Fitting a Nanobody to a PTS Sugar-Transporter IIA Subunit

The site in question poses a mixed chemical problem. Greasy patches lie close to acidic residues on one side and to lysines and arginines on the other, so a binder has to bury oil and match charge at once. The target is a PTS sugar transporter subunit IIA from Bacteria candidate phyla, possibly one domain of the full sequence. The binder is a nanobody.

Target sequence: MDLKLADRLSPETVITNLKAREKMGAIREIAEHLVKKGLILNNEEFLRAIDNRENLESTGIGDGIAIPHAKTDAVRDLILTLAISKAGVDFEAVDGKPSHIIFMIVSPDSHKGEYIRILARLSKLVRKKGFKDRLLEARSKAEIIDVIRGLE
Starting nanobody: QVQLQESGGGLVQAGGSLRLSCAASGGTISRYSMGWFRQAPGKEREFVAASSSRGRRTYYADSVRGRFTISRDNAKNTVYLEMNSLKPEDTAVYYCAAPPPWLTEVSAEELYLFWGQGTQVTVSS

The predicted pose of the binder on its target:
Amino acid sequence: MDLKLADRLSPETVITNLKAREKMGAIREIAEHLVKKGLILNNEEFLRAIDNRENLESTGIGDGIAIPHAKTDAVRDLILTLAISKAGVDFEAVDGKPSHIIFMIVSPDSHKGEYIRILARLSKLVRKKGFKDRLLEARSKAEIIDVIRGLE
Amino acid sequence: QVQLQESGGGLVQAGGSLRLSCAASGGTISRYSMGWFRQAPGKEREFVAASSSRGRRTYYADSVRGRFTISRDNAKNTVYLEMNSLKPEDTAVYYCAAPPPWLTEVSAEELYLFWGQGTQVTVSS
Repeated sequence: MDLKLADRLSPETVITNLKAREKMGAIREIAEHLVKKGLILNNEEFLRAIDNRENLESTGIGDGIAIPHAKTDAVRDLILTLAISKAGVDFEAVDGKPSHIIFMIVSPDSHKGEYIRILARLSKLVRKKGFKDRLLEARSKAEIIDVIRGLE
Repeated sequence: QVQLQESGGGLVQAGGSLRLSCAASGGTISRYSMGWFRQAPGKEREFVAASSSRGRRTYYADSVRGRFTISRDNAKNTVYLEMNSLKPEDTAVYYCAAPPPWLTEVSAEELYLFWGQGTQVTVSS
């Protein structure tokens, strides 16, 4: 079965108004949202895993996009989260510009194959012409998911 | 879009050395991790070596550690694989490849977006 990004998103894992303005604040805000939805088993371990990954190289890839990701057993299943920040987050991006679209991918070690496929599919999506503009123009969580479904 | 071209392959005696080059065009490699993979006849393509975008970290498959050295020359937009103490088991088509710049999962073939055409290395016993 072909793994689709849109099938791993739901209104519960889309955040349309991320408030934080810097990297760790954004990561904590997303984690808090997921905790409220019951998706994180151990918040401290979750945050540590992402922080450890960010310390290797920033996942602020430029052009307004960041892709924080980690493997950890702090989650039961692979979680793909999409957060939108109109104001932008200082994610320490390689081009020095704020990140407005943040994809967070976290997976237990037992889902390594799915984790790799999601990352590969995402890397292709973010290179698509017009992707960022269409996503930022979307007016609802459902429309955001539809944009991803149509471009992936 | 980055295009990759390998060169430097050929026939070499066991115990010998060979240097592969991977020239990039249509983009600069300074922001990419760069990897080498190889595929022997009848086998799946396997990871060989990778160099992080800034060159501060290098990664090697266990089968080549200590014998192969990956390096880069960002001014020439080129990555190298220096292969020493070659064995018949090293016979393969060698591919240069690049993942997205942000990715550190360097051994997972499916994460590499750009691939060269490959260069044949044959190690005779």

Structures and outcomes alike are computed by a structure prediction model; no experiment has confirmed any of them. Numbering simply runs along each chain as shown.

On the target, the greasy residues include L56, I61, I67, I116, L119 and A120. The acids are E57, D63, E92 and D95, and the bases include R53, K71, K112, K124 and R127. On the binder, three loops can reach them: CDR1 around R31, CDR2 around positions 52 to 57, and the long CDR3 from about 99 to 114. The starting nanobody has no reliable predicted placement on the target. It serves as the first reference, and each round changes the current reference.

Q: Does the T104S variant bind the target less well than the reference, by prediction?
A: No, T104S is predicted to bind about as well, and the reference stays. The mutation trims one methyl group from a CDR3 side chain and keeps its hydroxyl. Neither version has a trustworthy pose, so there are no contacts to compare.

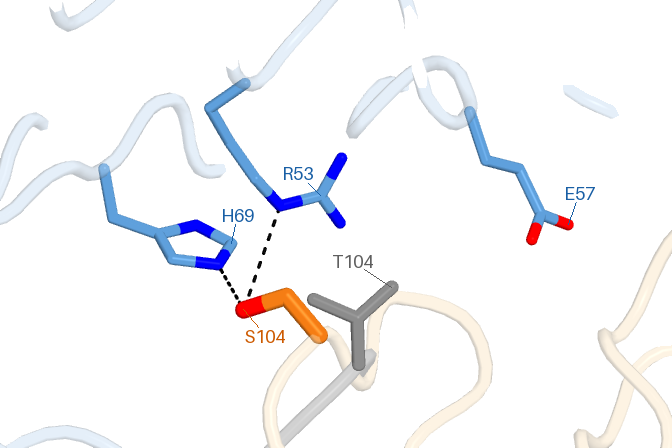
Close-up of T104S, with the old side chain in gray, the new one in orange and target residues R53, E57 and H69 in blue. Throughout, dashed lines are the polar contacts of just the one model drawn; the text goes by what most predictions agree on, which may be fewer bonds.

Q: Would the L111I variant be predicted to bind better or worse than the reference?
A: Neither; L111I comes out about the same, and the reference is unchanged. Leucine and isoleucine are equally greasy and differ only in where they branch. With no dependable pose before or after, the model cannot say what either shape does in CDR3.

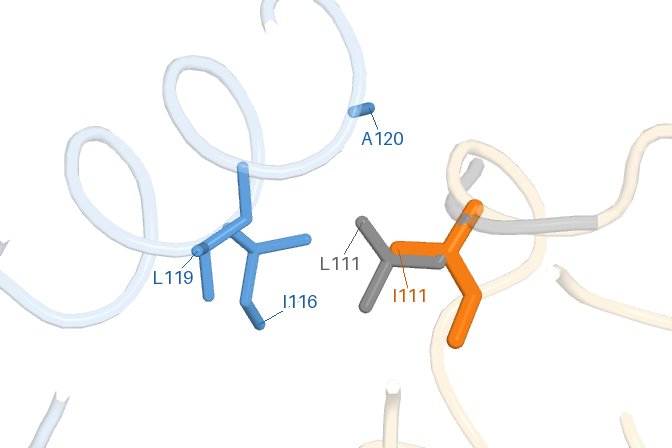
Close-up of L111I beside target residues I116, L119 and A120.

Q: Would the binder be predicted to bind better or worse after R31K+L113G+F114Y?
A: Neither; the triple mutant should be similar, and the reference stays. R31K keeps a positive charge in CDR1, L113G removes a greasy side chain late in CDR3, and F114Y adds a hydroxyl to an aromatic ring. The placement remains uncertain, so the separate effects cannot be read.

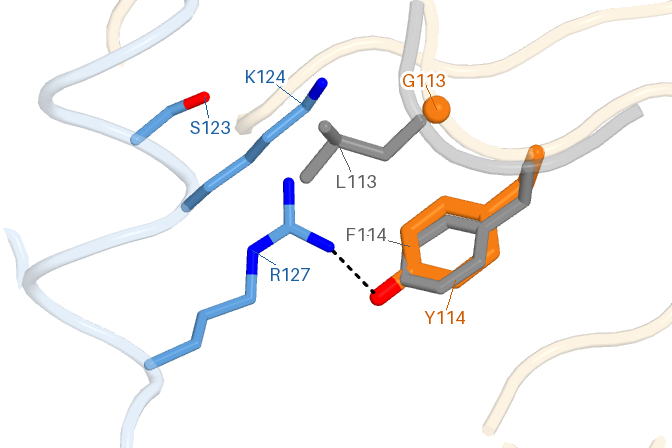
Close-up of L113G and F114Y beside target residues S123, K124 and R127.

Q: Is L113F a predicted upgrade over the reference for binding?
A: No, L113F is a sideways move, and the reference is kept. It swaps a greasy chain for a larger aromatic one near the end of CDR3. Again no pose is firm enough to show whether the extra bulk meets anything.

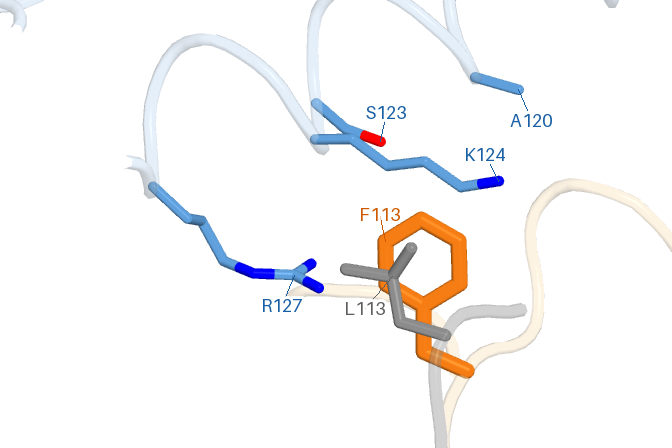
Close-up of L113F beside target residues A120, S123, K124 and R127.

Q: Does the L111D variant bind the target less well than the reference, by prediction?
A: No, L111D is predicted to do just as well, and the reference stands. Trading grease for a negative charge is a drastic change, yet it barely registers. Without a settled pose on either side, that says little about what position 111 needs.

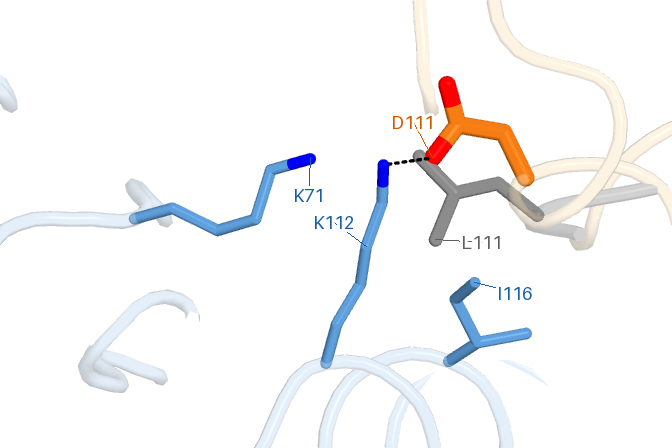
Close-up of L111D, with the old binder laid onto the new pose, beside target residues K71, K112 and I116.

Q: Would the L103I variant be predicted to bind better or worse than the reference?
A: Far better than the reference, so L103I is carried forward. Position 103 is in the middle of CDR3. Before, it had no reliable placement; now I103 makes slight contact with the target's R53. That touch is too small to account for so large a gain. Isoleucine's bulk close to the backbone may suit the loop better, but this is only an inference.

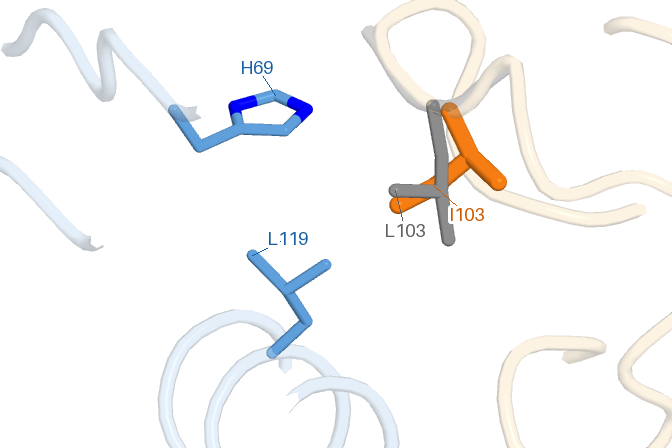
Close-up of L103I beside target residues H69 and L119.

Q: Would the binder be predicted to bind better or worse after R57Y+P101L+E105D?
A: Better, and all three mutations join the reference. In CDR2, Y57 rests against the target's L56, as R57 did. In CDR3, P101 touched nothing steadily, while L101 nestles against I67 and H69. E105 hydrogen-bonded to Y115 and touched I116; D105 forms salt bridges with K71 and K112 and keeps I116. The binder also shifts: W102 leaves I61, I67 and H69, while S52 and the backbones of S53 and R54 hydrogen-bond to E57. Acid paired with two lysines probably helps, but the three mutations came together, so none can be credited alone.

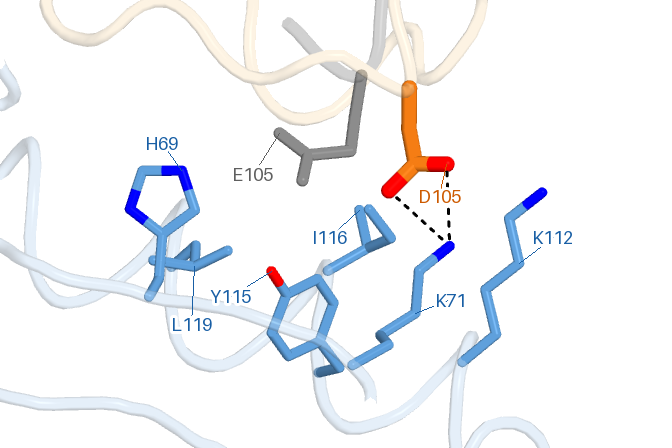
Close-up of E105D beside target residues H69, K71, K112, Y115, I116 and L119.

Q: Is S53E+L101G+F114G a predicted upgrade over the reference for binding?
A: No, it's a large downgrade, and the reference stays. In the reference, S53 in CDR2 hydrogen-bonds to the target's E57 through both backbone and side chain. L101 covers I67 and H69, and F114 lies on R127. The triple mutant loses its reliable pose. Placing an acid by E57 invites repulsion, and two glycines give up greasy surface; which loss matters most is unresolved.

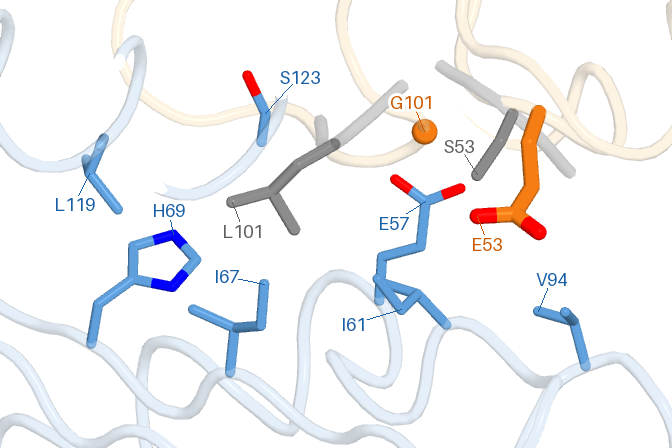
Close-up of S53E and L101G beside target residues E57, I61, I67, H69, V94, L119 and S123.

Q: Does the I103L variant bind the target less well than the reference, by prediction?
A: Yes, far less well, so I103 stays. I103 sits against the target's H69 and L119; L103 gives those up for a backbone hydrogen bond to R53. Nearby, R54 loses its packing on E57, P100 its hold on R127, and W102 its contact with L56. The two side chains are equally greasy, so shape is the likely difference, in line with the earlier gain from the opposite swap.

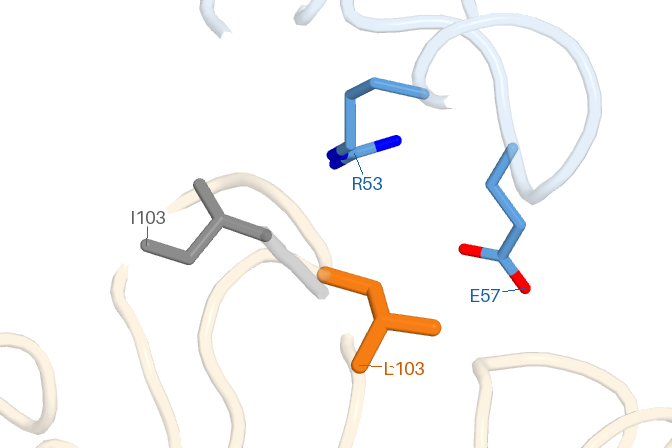
Close-up of I103L, with the old binder laid onto the new pose, beside target residues R53 and E57.

Q: Would the Y57F variant be predicted to bind better or worse than the reference?
A: Worse than the reference, which keeps Y57. Both rings lean on the target's L56 from CDR2, so the listed contacts do not explain the drop. The only chemical difference is tyrosine's hydroxyl, which suggests that a polar group is useful at the ring's edge.

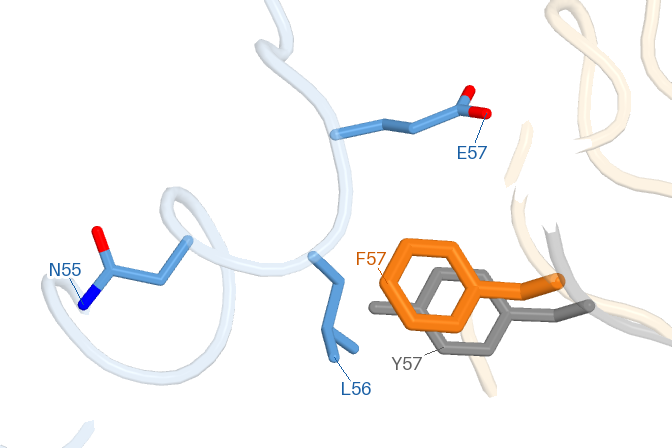
Close-up of Y57F beside target residues N55, L56 and E57.

Q: Would the binder be predicted to bind better or worse after S52N+D105Q+L111A?
A: Much worse, and the reference is retained. S52 hydrogen-bonds to the target's E57, D105 bridges K71 and K112, and L111 fills in against I116, L119 and A120. After the swap no reliable pose remains. Glutamine has no charge to offer the lysines, and alanine covers less grease than leucine, but the combination hides each mutation's share.

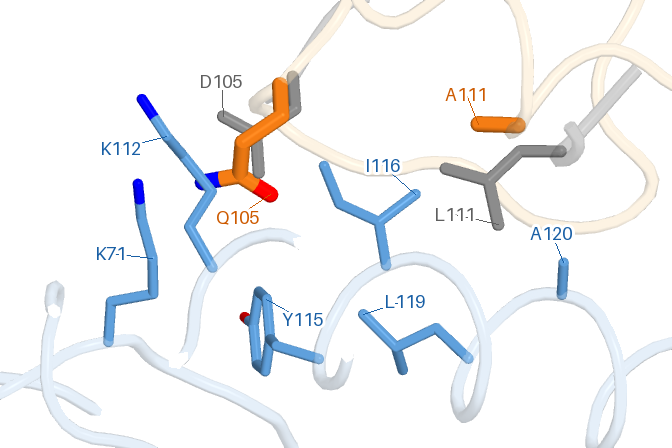
Close-up of D105Q and L111A beside target residues K71, K112, Y115, I116, L119 and A120.

Q: Is R31V a predicted upgrade over the reference for binding?
A: No, it's a large downgrade, so R31 stays. In CDR1, R31 only brushes the target's D95, while V31 finds a greasy partner in I61. CDR3 also rearranges: P100 moves from R127 to A120, and L101 and I103 both leave H69. The new greasy contact evidently does not compensate, perhaps because valine cannot answer the acids nearby.

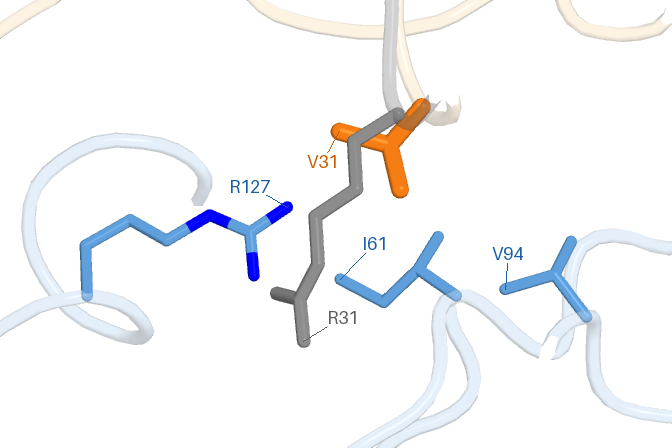
Close-up of R31V, with the old binder laid onto the new pose, beside target residues I61, V94 and R127.

Q: Does the R56S variant bind the target less well than the reference, by prediction?
A: Yes, less well, and the reference is unchanged. R56, in CDR2, lightly touches the target's N55, L56 and E57; S56 reaches nothing steadily. Contacts from R54 to E57, P100 to R127 and L101 to I67 also disappear, while L113 gains S123. A long positive side chain near an acid is plausibly worth more than a short neutral one.

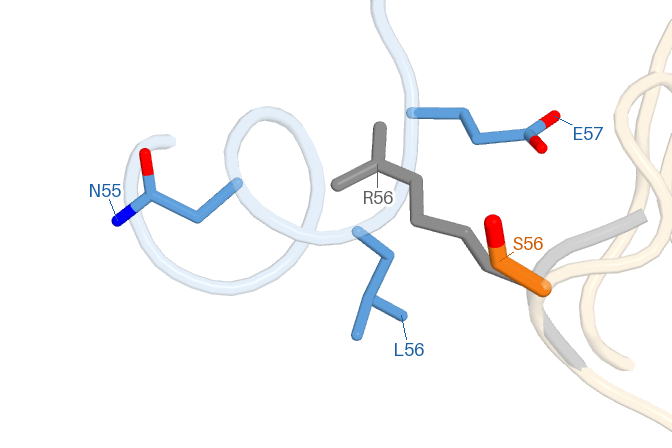
Close-up of R56S beside target residues N55, L56 and E57.

Q: Would the S52K variant be predicted to bind better or worse than the reference?
A: Far worse than the reference, so S52 remains. S52 hydrogen-bonds to the target's E57 from CDR2. Lysine carries the charge that should attract an acid, yet the reliable pose is lost. Size is the likely problem: a long chain may not fit where a small one does.

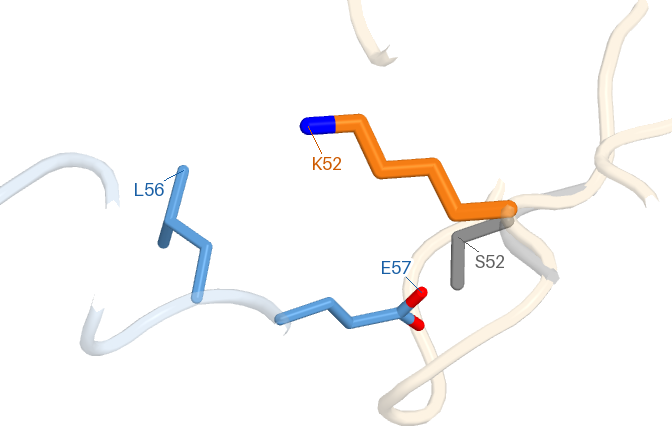
Close-up of S52K, with the variant laid onto the earlier design's pose, beside target residues L56 and E57.

Q: Would the binder be predicted to bind better or worse after P99A?
A: Far better, and A99 enters the reference. Position 99, at the start of CDR3, has no steady target contact with either residue, so any benefit must be indirect. Elsewhere, R54's side chain gains a hydrogen bond to the backbone of the target's E92, and L113 gains S123. Alanine is less rigid than proline and may let the loop settle, though the contacts do not prove it.

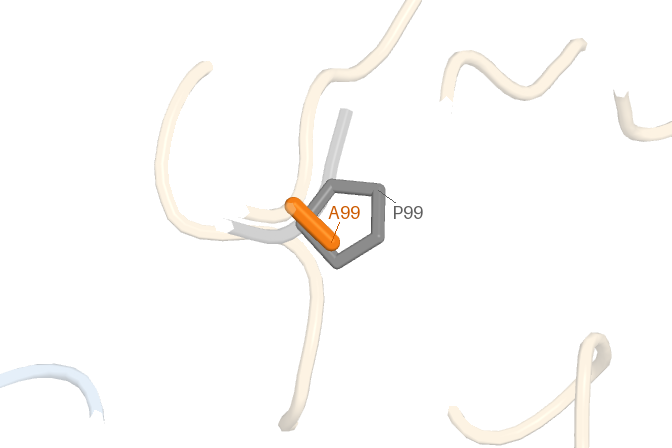
Close-up of P99A, where no target residue is close enough to be drawn.

Q: Is S107D a predicted upgrade over the reference for binding?
A: Yes, it's an upgrade, and D107 is carried forward. Neither S107 nor D107, in CDR3, touches the target steadily. L101 even loses H69, and L111 loses I116, so the contacts leave the gain unexplained. A weak, longer-range pull between the new acid and the target's lysines is possible, but only a guess.

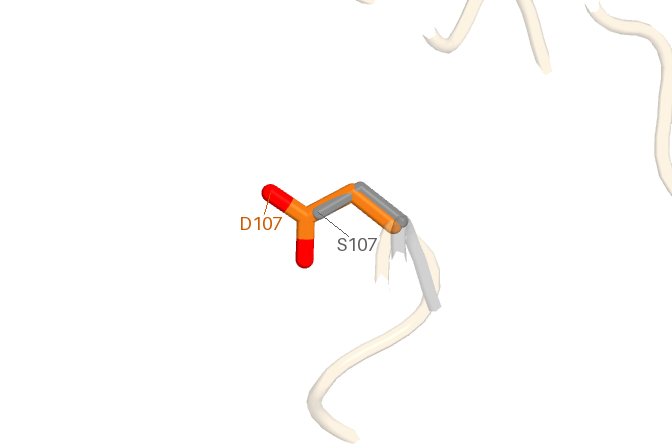
Close-up of S107D, where no target residue is close enough to be drawn.

The last reference is the overall best. It carries R57Y, P99A, P101L, L103I, E105D and S107D, and is predicted to bind far better than the starting nanobody, with a confident modelled interface.

Final design: QVQLQESGGGLVQAGGSLRLSCAASGGTISRYSMGWFRQAPGKEREFVAASSSRGRYTYYADSVRGRFTISRDNAKNTVYLEMNSLKPEDTAVYYCAAAPLWITDVDAEELYLFWGQGTQVTVSS

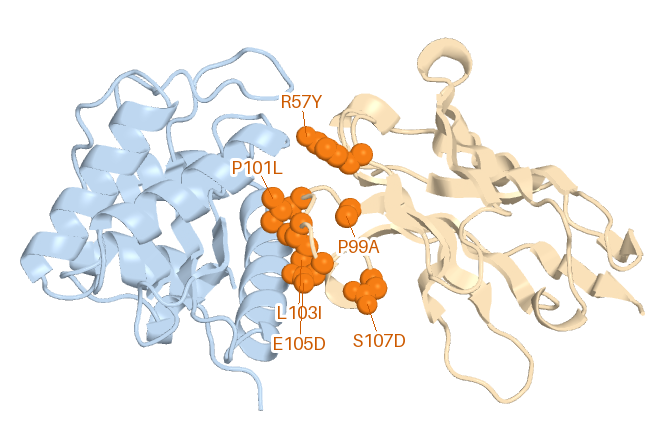
The whole final complex, with the target in pale blue, the binder in pale orange and the side chains that differ from the start as orange spheres.

What does this target want from a binder? The predictions favor a CDR2 that gathers around the target's E57. S52 gives it a hydrogen bond, and the backbones of S53, R54 and R56 give more. Keep position 52 small, since lysine fails there on its own. Avoid an acid at 53, with some doubt because S53E was tested only in company. Arginine is favored over serine at 56, and at 57 tyrosine is favored over phenylalanine.

In CDR1, keep arginine at 31: it pairs with D63 and D95 in the final model, and valine is a poor substitute.

CDR3 needs grease and charge in the right places. Isoleucine beats leucine at 103 in both directions tested. Leucines at 101 and 111 cover I67, L119 and A120, and F114 lies on R127. Cutting these back to glycine or alanine looks unwise, though only grouped mutations tested it once a pose was established. Aspartate at 105 suits K71 and K112; an uncharged replacement seems risky, again on grouped evidence. Alanine at 99 and aspartate at 107 help without touching the target, a reminder that a loop residue can matter indirectly.

Finally, the early neutral rounds, at 104, 111 and 113 among others, show little about those positions. When the model has no settled pose, an unchanged prediction is not evidence that a residue is unimportant.